# Side-chain swaps in a minibinder against a putative thioesterase

An isoleucine on one of the target's helices stands at the centre of this site, with side chains from two binder helices gathered around it. The target is a putative thioesterase domain-containing protein from Gammaproteobacteria, and its partner is a 91-residue minibinder. Nothing here is measured: every structure and every effect on binding is a computed prediction.

Target sequence: MTLDELKKVMSPYLLEGYKQDNIDIEKYNFFEEDGKNTFTFNLKIKESFMSSQYGIFFSGITAEVWIYQACVVLAHLDNDMFQQRKEIVLQEKKVNYLKPVPADNVKVSATIVEKRTTSKGQIQYKFDINVSNAIVGYGVAIF

Starting binder: HSRFLFDLLTFELIHLIRLLSNSLPGVDEEVFESYIEQARSVDDLDELSDLLEEVREYMREITKGHYGFLYFYDSLFDFLFDQVRRAIASS

This is the structural model for those sequences.
Amino acid sequence: MTLDELKKVMSPYLLEGYKQDNIDIEKYNFFEEDGKNTFTFNLKIKESFMSSQYGIFFSGITAEVWIYQACVVLAHLDNDMFQQRKEIVLQEKKVNYLKPVPADNVKVSATIVEKRTTSKGQIQYKFDINVSNAIVGYGVAIF
Amino acid sequence: HSRFLFDLLTFELIHLIRLLSNSLPGVDEEVFESYIEQARSVDDLDELSDLLEEVREYMREITKGHYGFLYFYDSLFDFLFDQVRRAIASS
């Protein structure tokens, strides 16, 4: 998957609206580990939206957006869909915020741990979610 | 301690409002700018919670007909409400 293909399948609503922080994708990887497909973003935060009083940090709202984007990209990769984007419909998400995400080391990972086909022919995924070992949990979505 | 947490949660609300303003079709920018100014004026977690509810209801109103995204936007509010409730319980 090229960077142009990646940007085609990411949700434009969230990317276009998400310009308060200047965030670059330093790298991204798609790989299989223990029989399970995983997608990761490595992000660089160049500017925080808010207050220099607290320094540059990776906000909870920003984390939620990038978690969603990682799940969207992983669903496309799992289906070899690089030319036409399709949104996911989030059905459930439970994540625990264990500690602050280090602003200089942001890694957003999604892993397919369950996959089934619905009666309508859609694919339901359960994703394990990990953000720099600081935010962990799962999401369930229809693709 | 609690002041730091209040400032962070206020920041998160402003961040969410700007995300919604920039990502939703048919947004009335003056309404969202008014919400940002209100967020800057809240004095405690109870006021922050009240404003959160008001912004959520407005978001729900303007997202009718965009069912694919409604749950995701709601989940961002669920995140913030949970954080505010935890902050109130710990104060």

The binder faces that isoleucine, Ile61, with helices 1 and 4. Each round makes one swap in the template, the best design so far, and only a swap that improves on it is carried forward.

## Round 1: Leu16 to Gln

The binder bearing Leu16 to Gln is predicted to engage the target far less tightly than the template does. Leu16, on helix 1, rests against the target's Ile61, whereas the glutamine variant has no reliable placement on the target. A polar amide probably pays to shed its water beside a hydrocarbon side chain that offers no hydrogen bond in return.

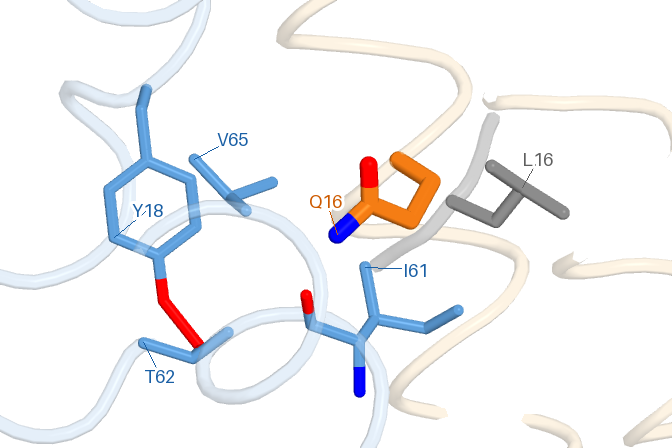
Leu16 to Gln, overlaid on the template's pose, with the old side chain gray, the new one orange, and target residues Tyr18, Ile61, Thr62 and Val65 blue. In every panel, a dashed line is a polar contact in that particular model; the text follows the consensus of the predictions, so the two can differ.

## Round 2: Glu12 to Asp

With Glu12 to Asp, predicted binding is impaired. Glu12 reaches from helix 1 to hydrogen bond with the backbone of the target's Gly60 and Ile61. Aspartate still touches both but bonds to the target's Ser59 instead. It keeps the charge, yet being one methylene shorter, it apparently cannot reach the same backbone groups.

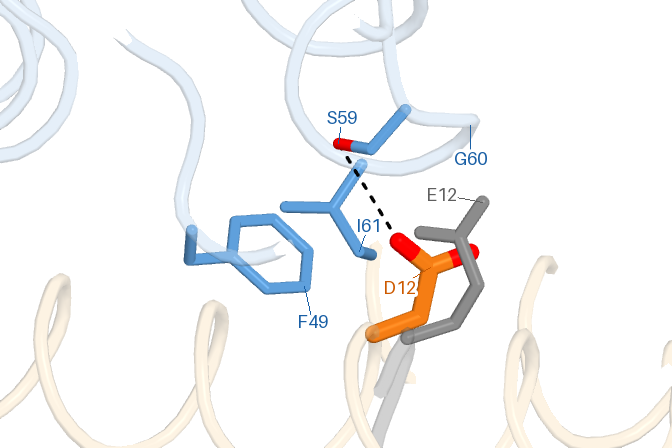
Glu12 to Asp beside target residues Phe49, Ser59, Gly60 and Ile61.

## Round 3: Ile14 to Trp

If the binder acquires Ile14 to Trp, the complex is expected to be about as stable as before. Neither side chain makes lasting contact with the target from this spot on helix 1, so the large indole seems to find nothing useful to cover. The template keeps Ile14.

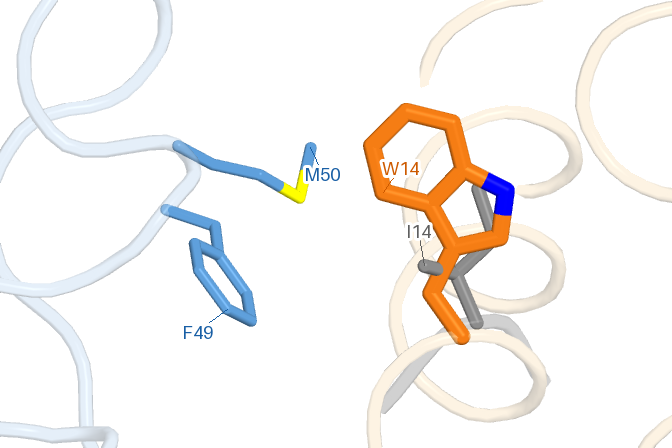
Ile14 to Trp, shown with the target's Phe49 and Met50.

## Round 4: Leu19 to Gln

Carrying Leu19 to Gln, the modelled binder holds the target less tightly than the template does. Leu19 of helix 1 lies against the target's Gly17 and Tyr18, and with glutamine the binder's position becomes uncertain. The two side chains are of similar size, which points to polarity as the likely problem.

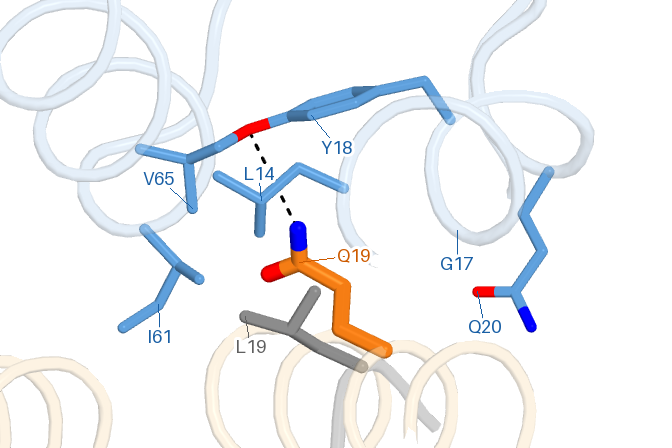
Leu19 to Gln among target residues including Leu14, Gly17 and Tyr18.

## Round 5: Phe11 to Tyr

Under Phe11 to Tyr, computed binding is essentially preserved. Phe11, on helix 1, nestles among the target's Phe49, Met50 and Phe57. Tyrosine keeps Phe49 and Met50 but gives up Phe57. Either aromatic ring appears to serve this nonpolar patch, and with no gain from the hydroxyl, Phe11 stays.

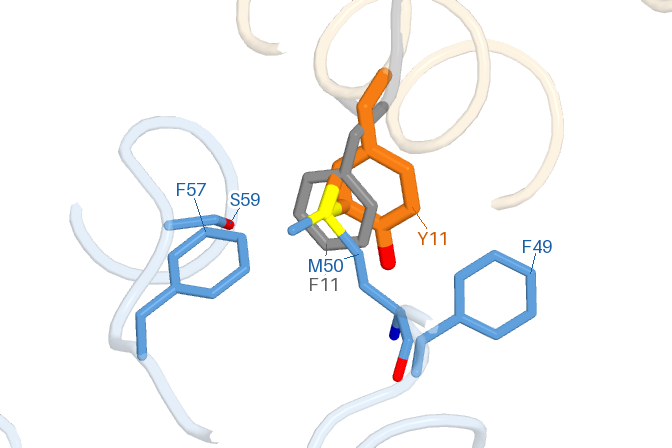
Phe11 to Tyr with the target's Phe49, Met50, Phe57 and Ser59.

## Round 6: Leu76 to Gln

Once Leu76 is swapped to Gln, the complex is predicted to be much less stable. Leu76, on helix 4, leans on the target's Glu64, while the variant yields no dependable arrangement of the two proteins. A charged neighbour need not call for a polar partner: glutamate has a hydrocarbon stem that leucine may cover. The leucine may also support the binder's own fold.

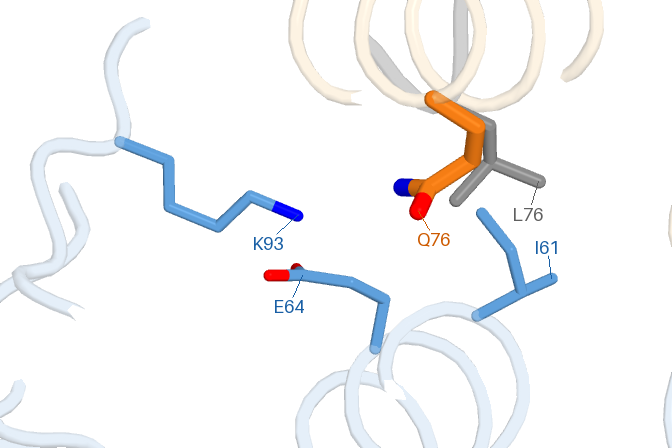
Leu76 to Gln near target residues Ile61, Glu64 and Lys93.

## Round 7: Leu19 to Phe

The binder with Leu19 to Phe is expected to engage the target about as tightly as the template does. The ring trades leucine's contact with the target's Tyr18 for Leu14 and Val65, while staying against Gly17. This looks like an even exchange of nonpolar packing, and Leu19 remains.

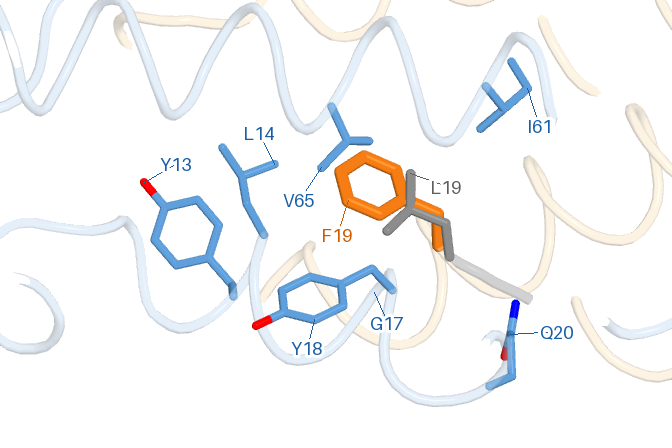
Leu19 to Phe amid target residues including Leu14, Gly17, Tyr18 and Val65.

## Round 8: Glu12 to Gly

With Glu12 to Gly, modelled binding is severely impaired. Glycine has no side chain to reach the backbone of the target's Gly60 and Ile61, and no trustworthy binding geometry emerges. Its flexibility may also loosen helix 1, adding to the cost of the missing carboxylate.

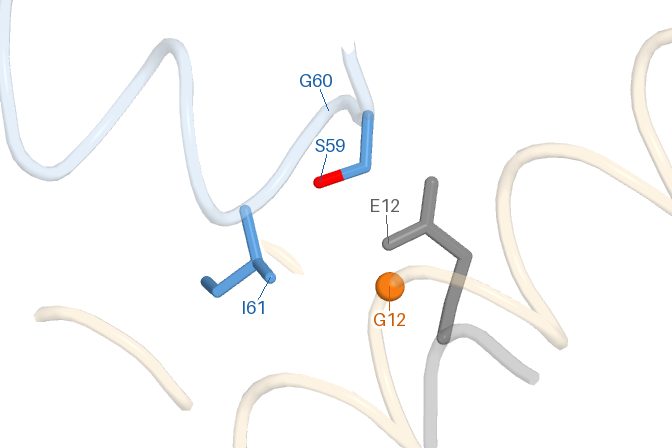
Glu12 to Gly next to the target's Ser59, Gly60 and Ile61.

## Round 9: Glu12 to Leu

Should the binder take on Glu12 to Leu, the computed complex is far less stable. Leucine cannot form glutamate's hydrogen bonds to the target backbone, and the variant is not docked with any certainty. Leucine is comfortable in helices, so this result suggests that glycine's failure involves more than flexibility.

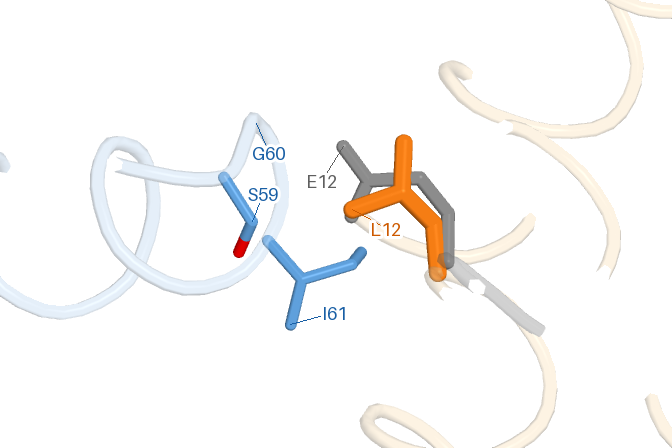
Glu12 to Leu, overlaid on the template's pose, with target residues Ser59, Gly60 and Ile61.

## Round 10: Leu19 to Ser

Bearing Leu19 to Ser, the binder is predicted to grip the target much less tightly than the template does. Leucine's fit against the target's Gly17 and Tyr18 gives way to a complex too uncertain to interpret. Serine is both polar and small, which may explain why it costs more than glutamine.

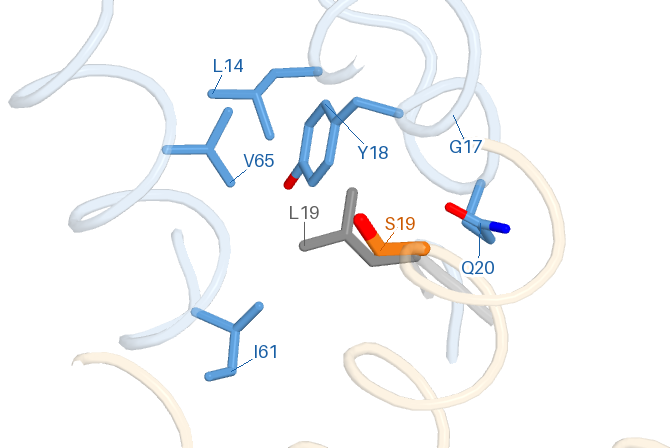
Leu19 to Ser, superimposed on the template's pose, with target residues including Gly17, Tyr18 and Val65.

## Round 11: Asp7 to Glu

Predicted binding under Asp7 to Glu is about unchanged. Asp7, early in helix 1, touches the target's Tyr54 and hydrogen bonds to it, while glutamate only grazes the target's Met50. The bond seems to be worth little, perhaps because water readily replaces it. The starting design is still the template.

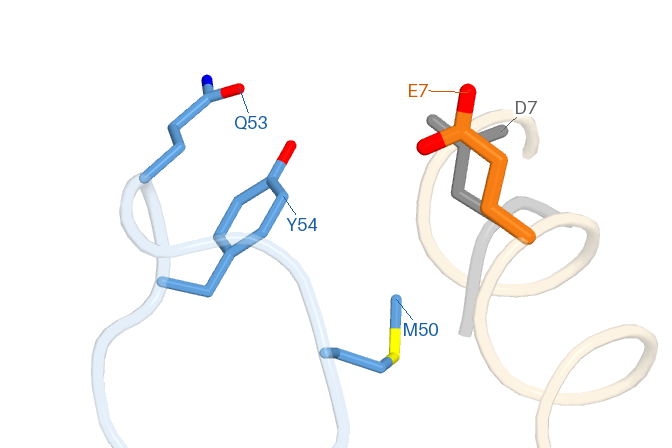
Asp7 to Glu with the target's Met50, Gln53 and Tyr54.

## Round 12: Phe69 to Arg

If the binder acquires Phe69 to Arg, the complex is expected to be far more stable. Phe69, on helix 4, contacts the target's Tyr13 and Glu87, and arginine retains only Tyr13. Elsewhere, binder Asp7 loses its hydrogen bond to target Tyr54, and binder His15 no longer presses against target Tyr18.

These contacts do not explain the gain. Attraction to the negative Glu87 is conceivable, but no salt bridge is seen. Arg69 enters the template.

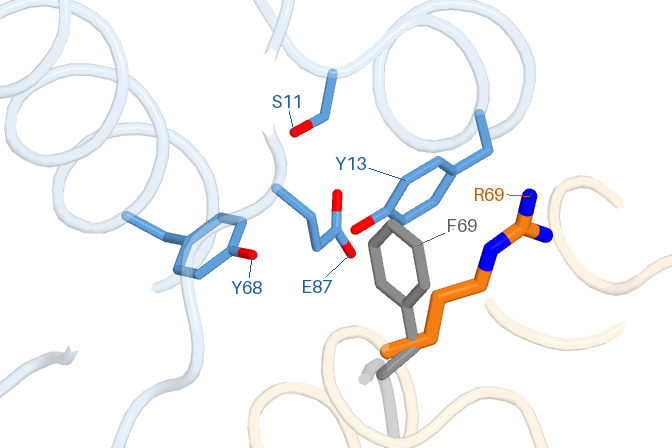
Phe69 to Arg with target residues Ser11, Tyr13, Tyr68 and Glu87.

## Round 13: Glu12 to Lys

The binder carrying Glu12 to Lys is modelled as engaging the target far less tightly than the new template does. Where glutamate bonds to the target's Gly60 and Ile61, lysine leaves the binding mode unresolved. Backbone NH groups need a hydrogen bond acceptor, so a positively charged donor is probably a poor match.

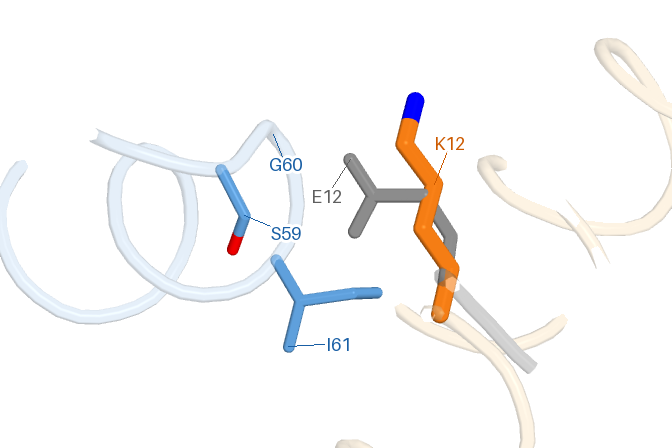
Glu12 to Lys alongside the target's Ser59, Gly60 and Ile61.

## Round 14: Tyr71 to Ser

With Tyr71 to Ser, computed binding is improved. In the template, Tyr71 of helix 4 touches Val89 on a target strand. Serine keeps that contact, also meets the target's Leu90, and hydrogen bonds to its backbone. The short side chain plausibly places a hydroxyl where tyrosine's long one cannot. Ser71 joins Arg69 in the template.

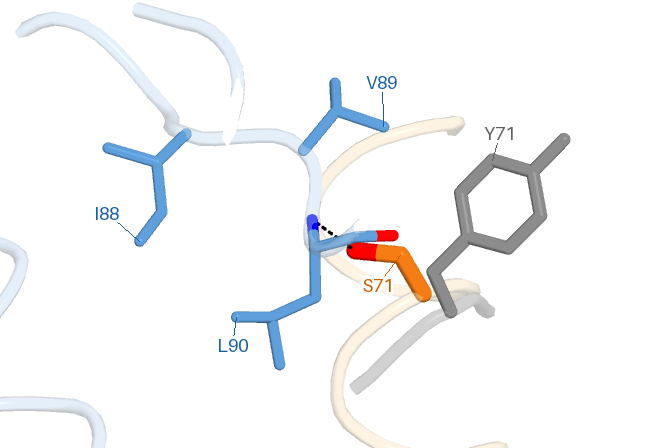
Tyr71 to Ser beside target residues Ile88, Val89 and Leu90.

## Round 15: Leu16 to Ile

After Leu16 to Ile, the complex is predicted to be less stable. Both isomers touch the target's Ile61, but contacts shift along helix 1. The binder's Phe4 gains target Tyr54, and its Glu12 replaces its His15 in bonding to target Ser59. Meanwhile binder Phe11 and Arg18 lose target Phe57 and Phe49, respectively. Isoleucine branches closer to the backbone and may seat the helix less well, so Leu16 stays.

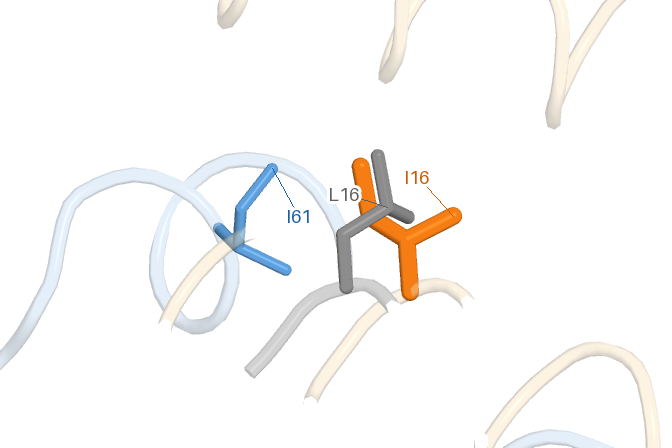
Leu16 to Ile with the target's Ile61.

## Round 16: Ile14 to Leu

With Ile14 to Leu, the binder is expected to hold the target about as tightly as the template does. In the current template Ile14 reaches the target's Phe49, and leucine does likewise, although binder Arg18 parts from target Gln20. Branching seems to matter less here than at position 16. The swap is not kept.

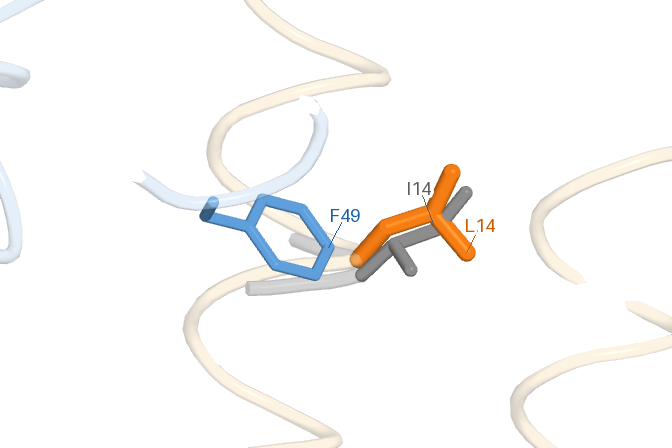
Ile14 to Leu with the target's Phe49.

## Round 17: Leu19 to Trp

Under Leu19 to Trp, modelled binding is impaired. Leucine sits against the target's Tyr18, whereas tryptophan meets Val65 instead, and the binder's His15 loses its hydrogen bond to Tyr18. Given that phenylalanine is tolerated in the earlier template, the indole probably exceeds the available room and disturbs its neighbour.

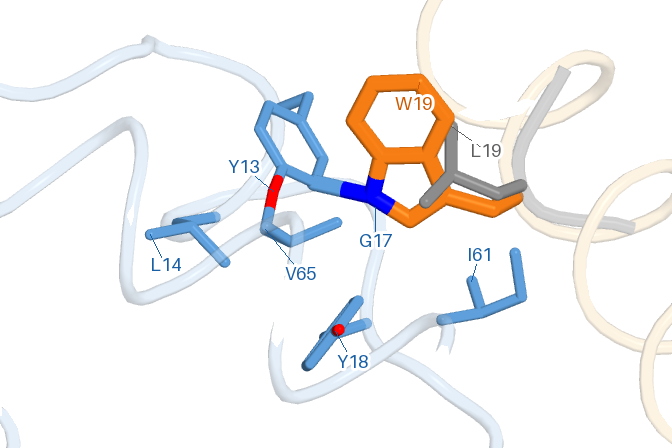
Leu19 to Trp among target residues including Tyr18, Ile61 and Val65.

## Round 18: Tyr73 to Met

Given Tyr73 to Met, the computed complex is about as stable as before. Both side chains reach from helix 4 to the target's Tyr13, and binder Phe72 picks up a contact with target Leu90. A flexible nonpolar chain can evidently stand in for the ring, but it brings no clear benefit, so Tyr73 remains.

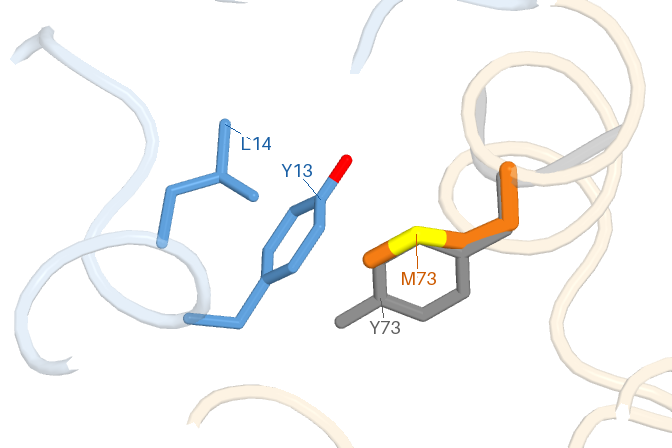
Tyr73 to Met near the target's Tyr13 and Leu14.

## Round 19: Arg69 to Ser

The binder bearing Arg69 to Ser is predicted to engage the target less tightly than the template does. Arginine lies against the target's Tyr13, while serine finds no consistent partner, and binder Tyr73 loses hold of Tyr13 too. Polarity alone therefore seems insufficient here, and arginine's length, its charge or both probably contribute.

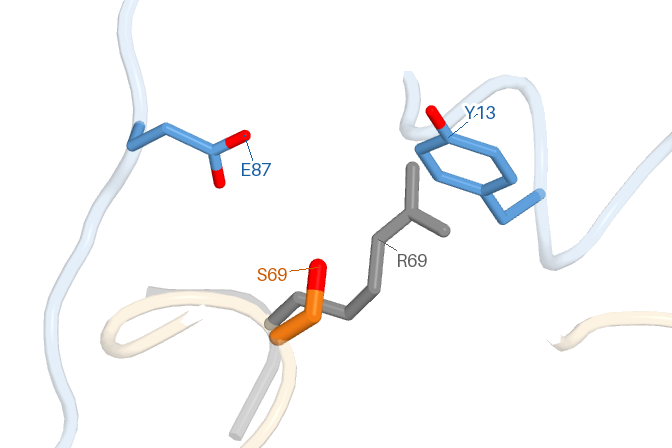
Arg69 to Ser with target residues Tyr13 and Glu87.

## The resulting design

The best design comes from round 14 and combines Phe69 to Arg with Tyr71 to Ser. It is predicted to bind far better than the starting binder, and its interface is modelled with confidence.

Final binder: HSRFLFDLLTFELIHLIRLLSNSLPGVDEEVFESYIEQARSVDDLDELSDLLEEVREYMREITKGHYGRLSFYDSLFDFLFDQVRRAIASS

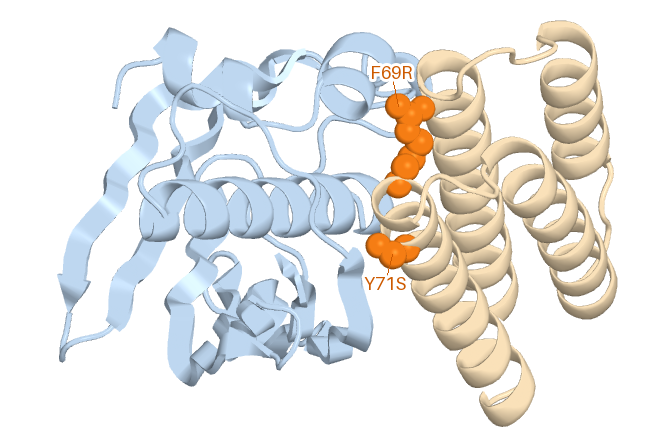
The whole final complex, with the target pale blue, the binder pale orange, and the side chains from Phe69 to Arg and Tyr71 to Ser as orange spheres.

## What this target wants from a binder

At the centre, the predictions favor glutamate at binder position 12, bonded to the backbone of the target's Gly60 and Ile61. Around it they favor leucine at 16 against target Ile61, leucine at 76 against target Glu64, and a medium-sized nonpolar residue, leucine or phenylalanine, at 19. On helix 4 they prefer a long, positive arginine at 69 beside target Tyr13 and a small serine at 71 that can bond to the backbone of target Leu90.

Binder positions 7, 11, 14 and 73 tolerate the swaps tried. The binder's His15, Phe72 and Phe79 make broad contact with the target, but no round tests their importance.

The predictions argue against shortening, removing or reversing the acid at 12, and against polar side chains at 16, 19 or 76. They also disfavor isoleucine's early branch at 16, tryptophan's bulk at 19, and trimming Arg69 to serine.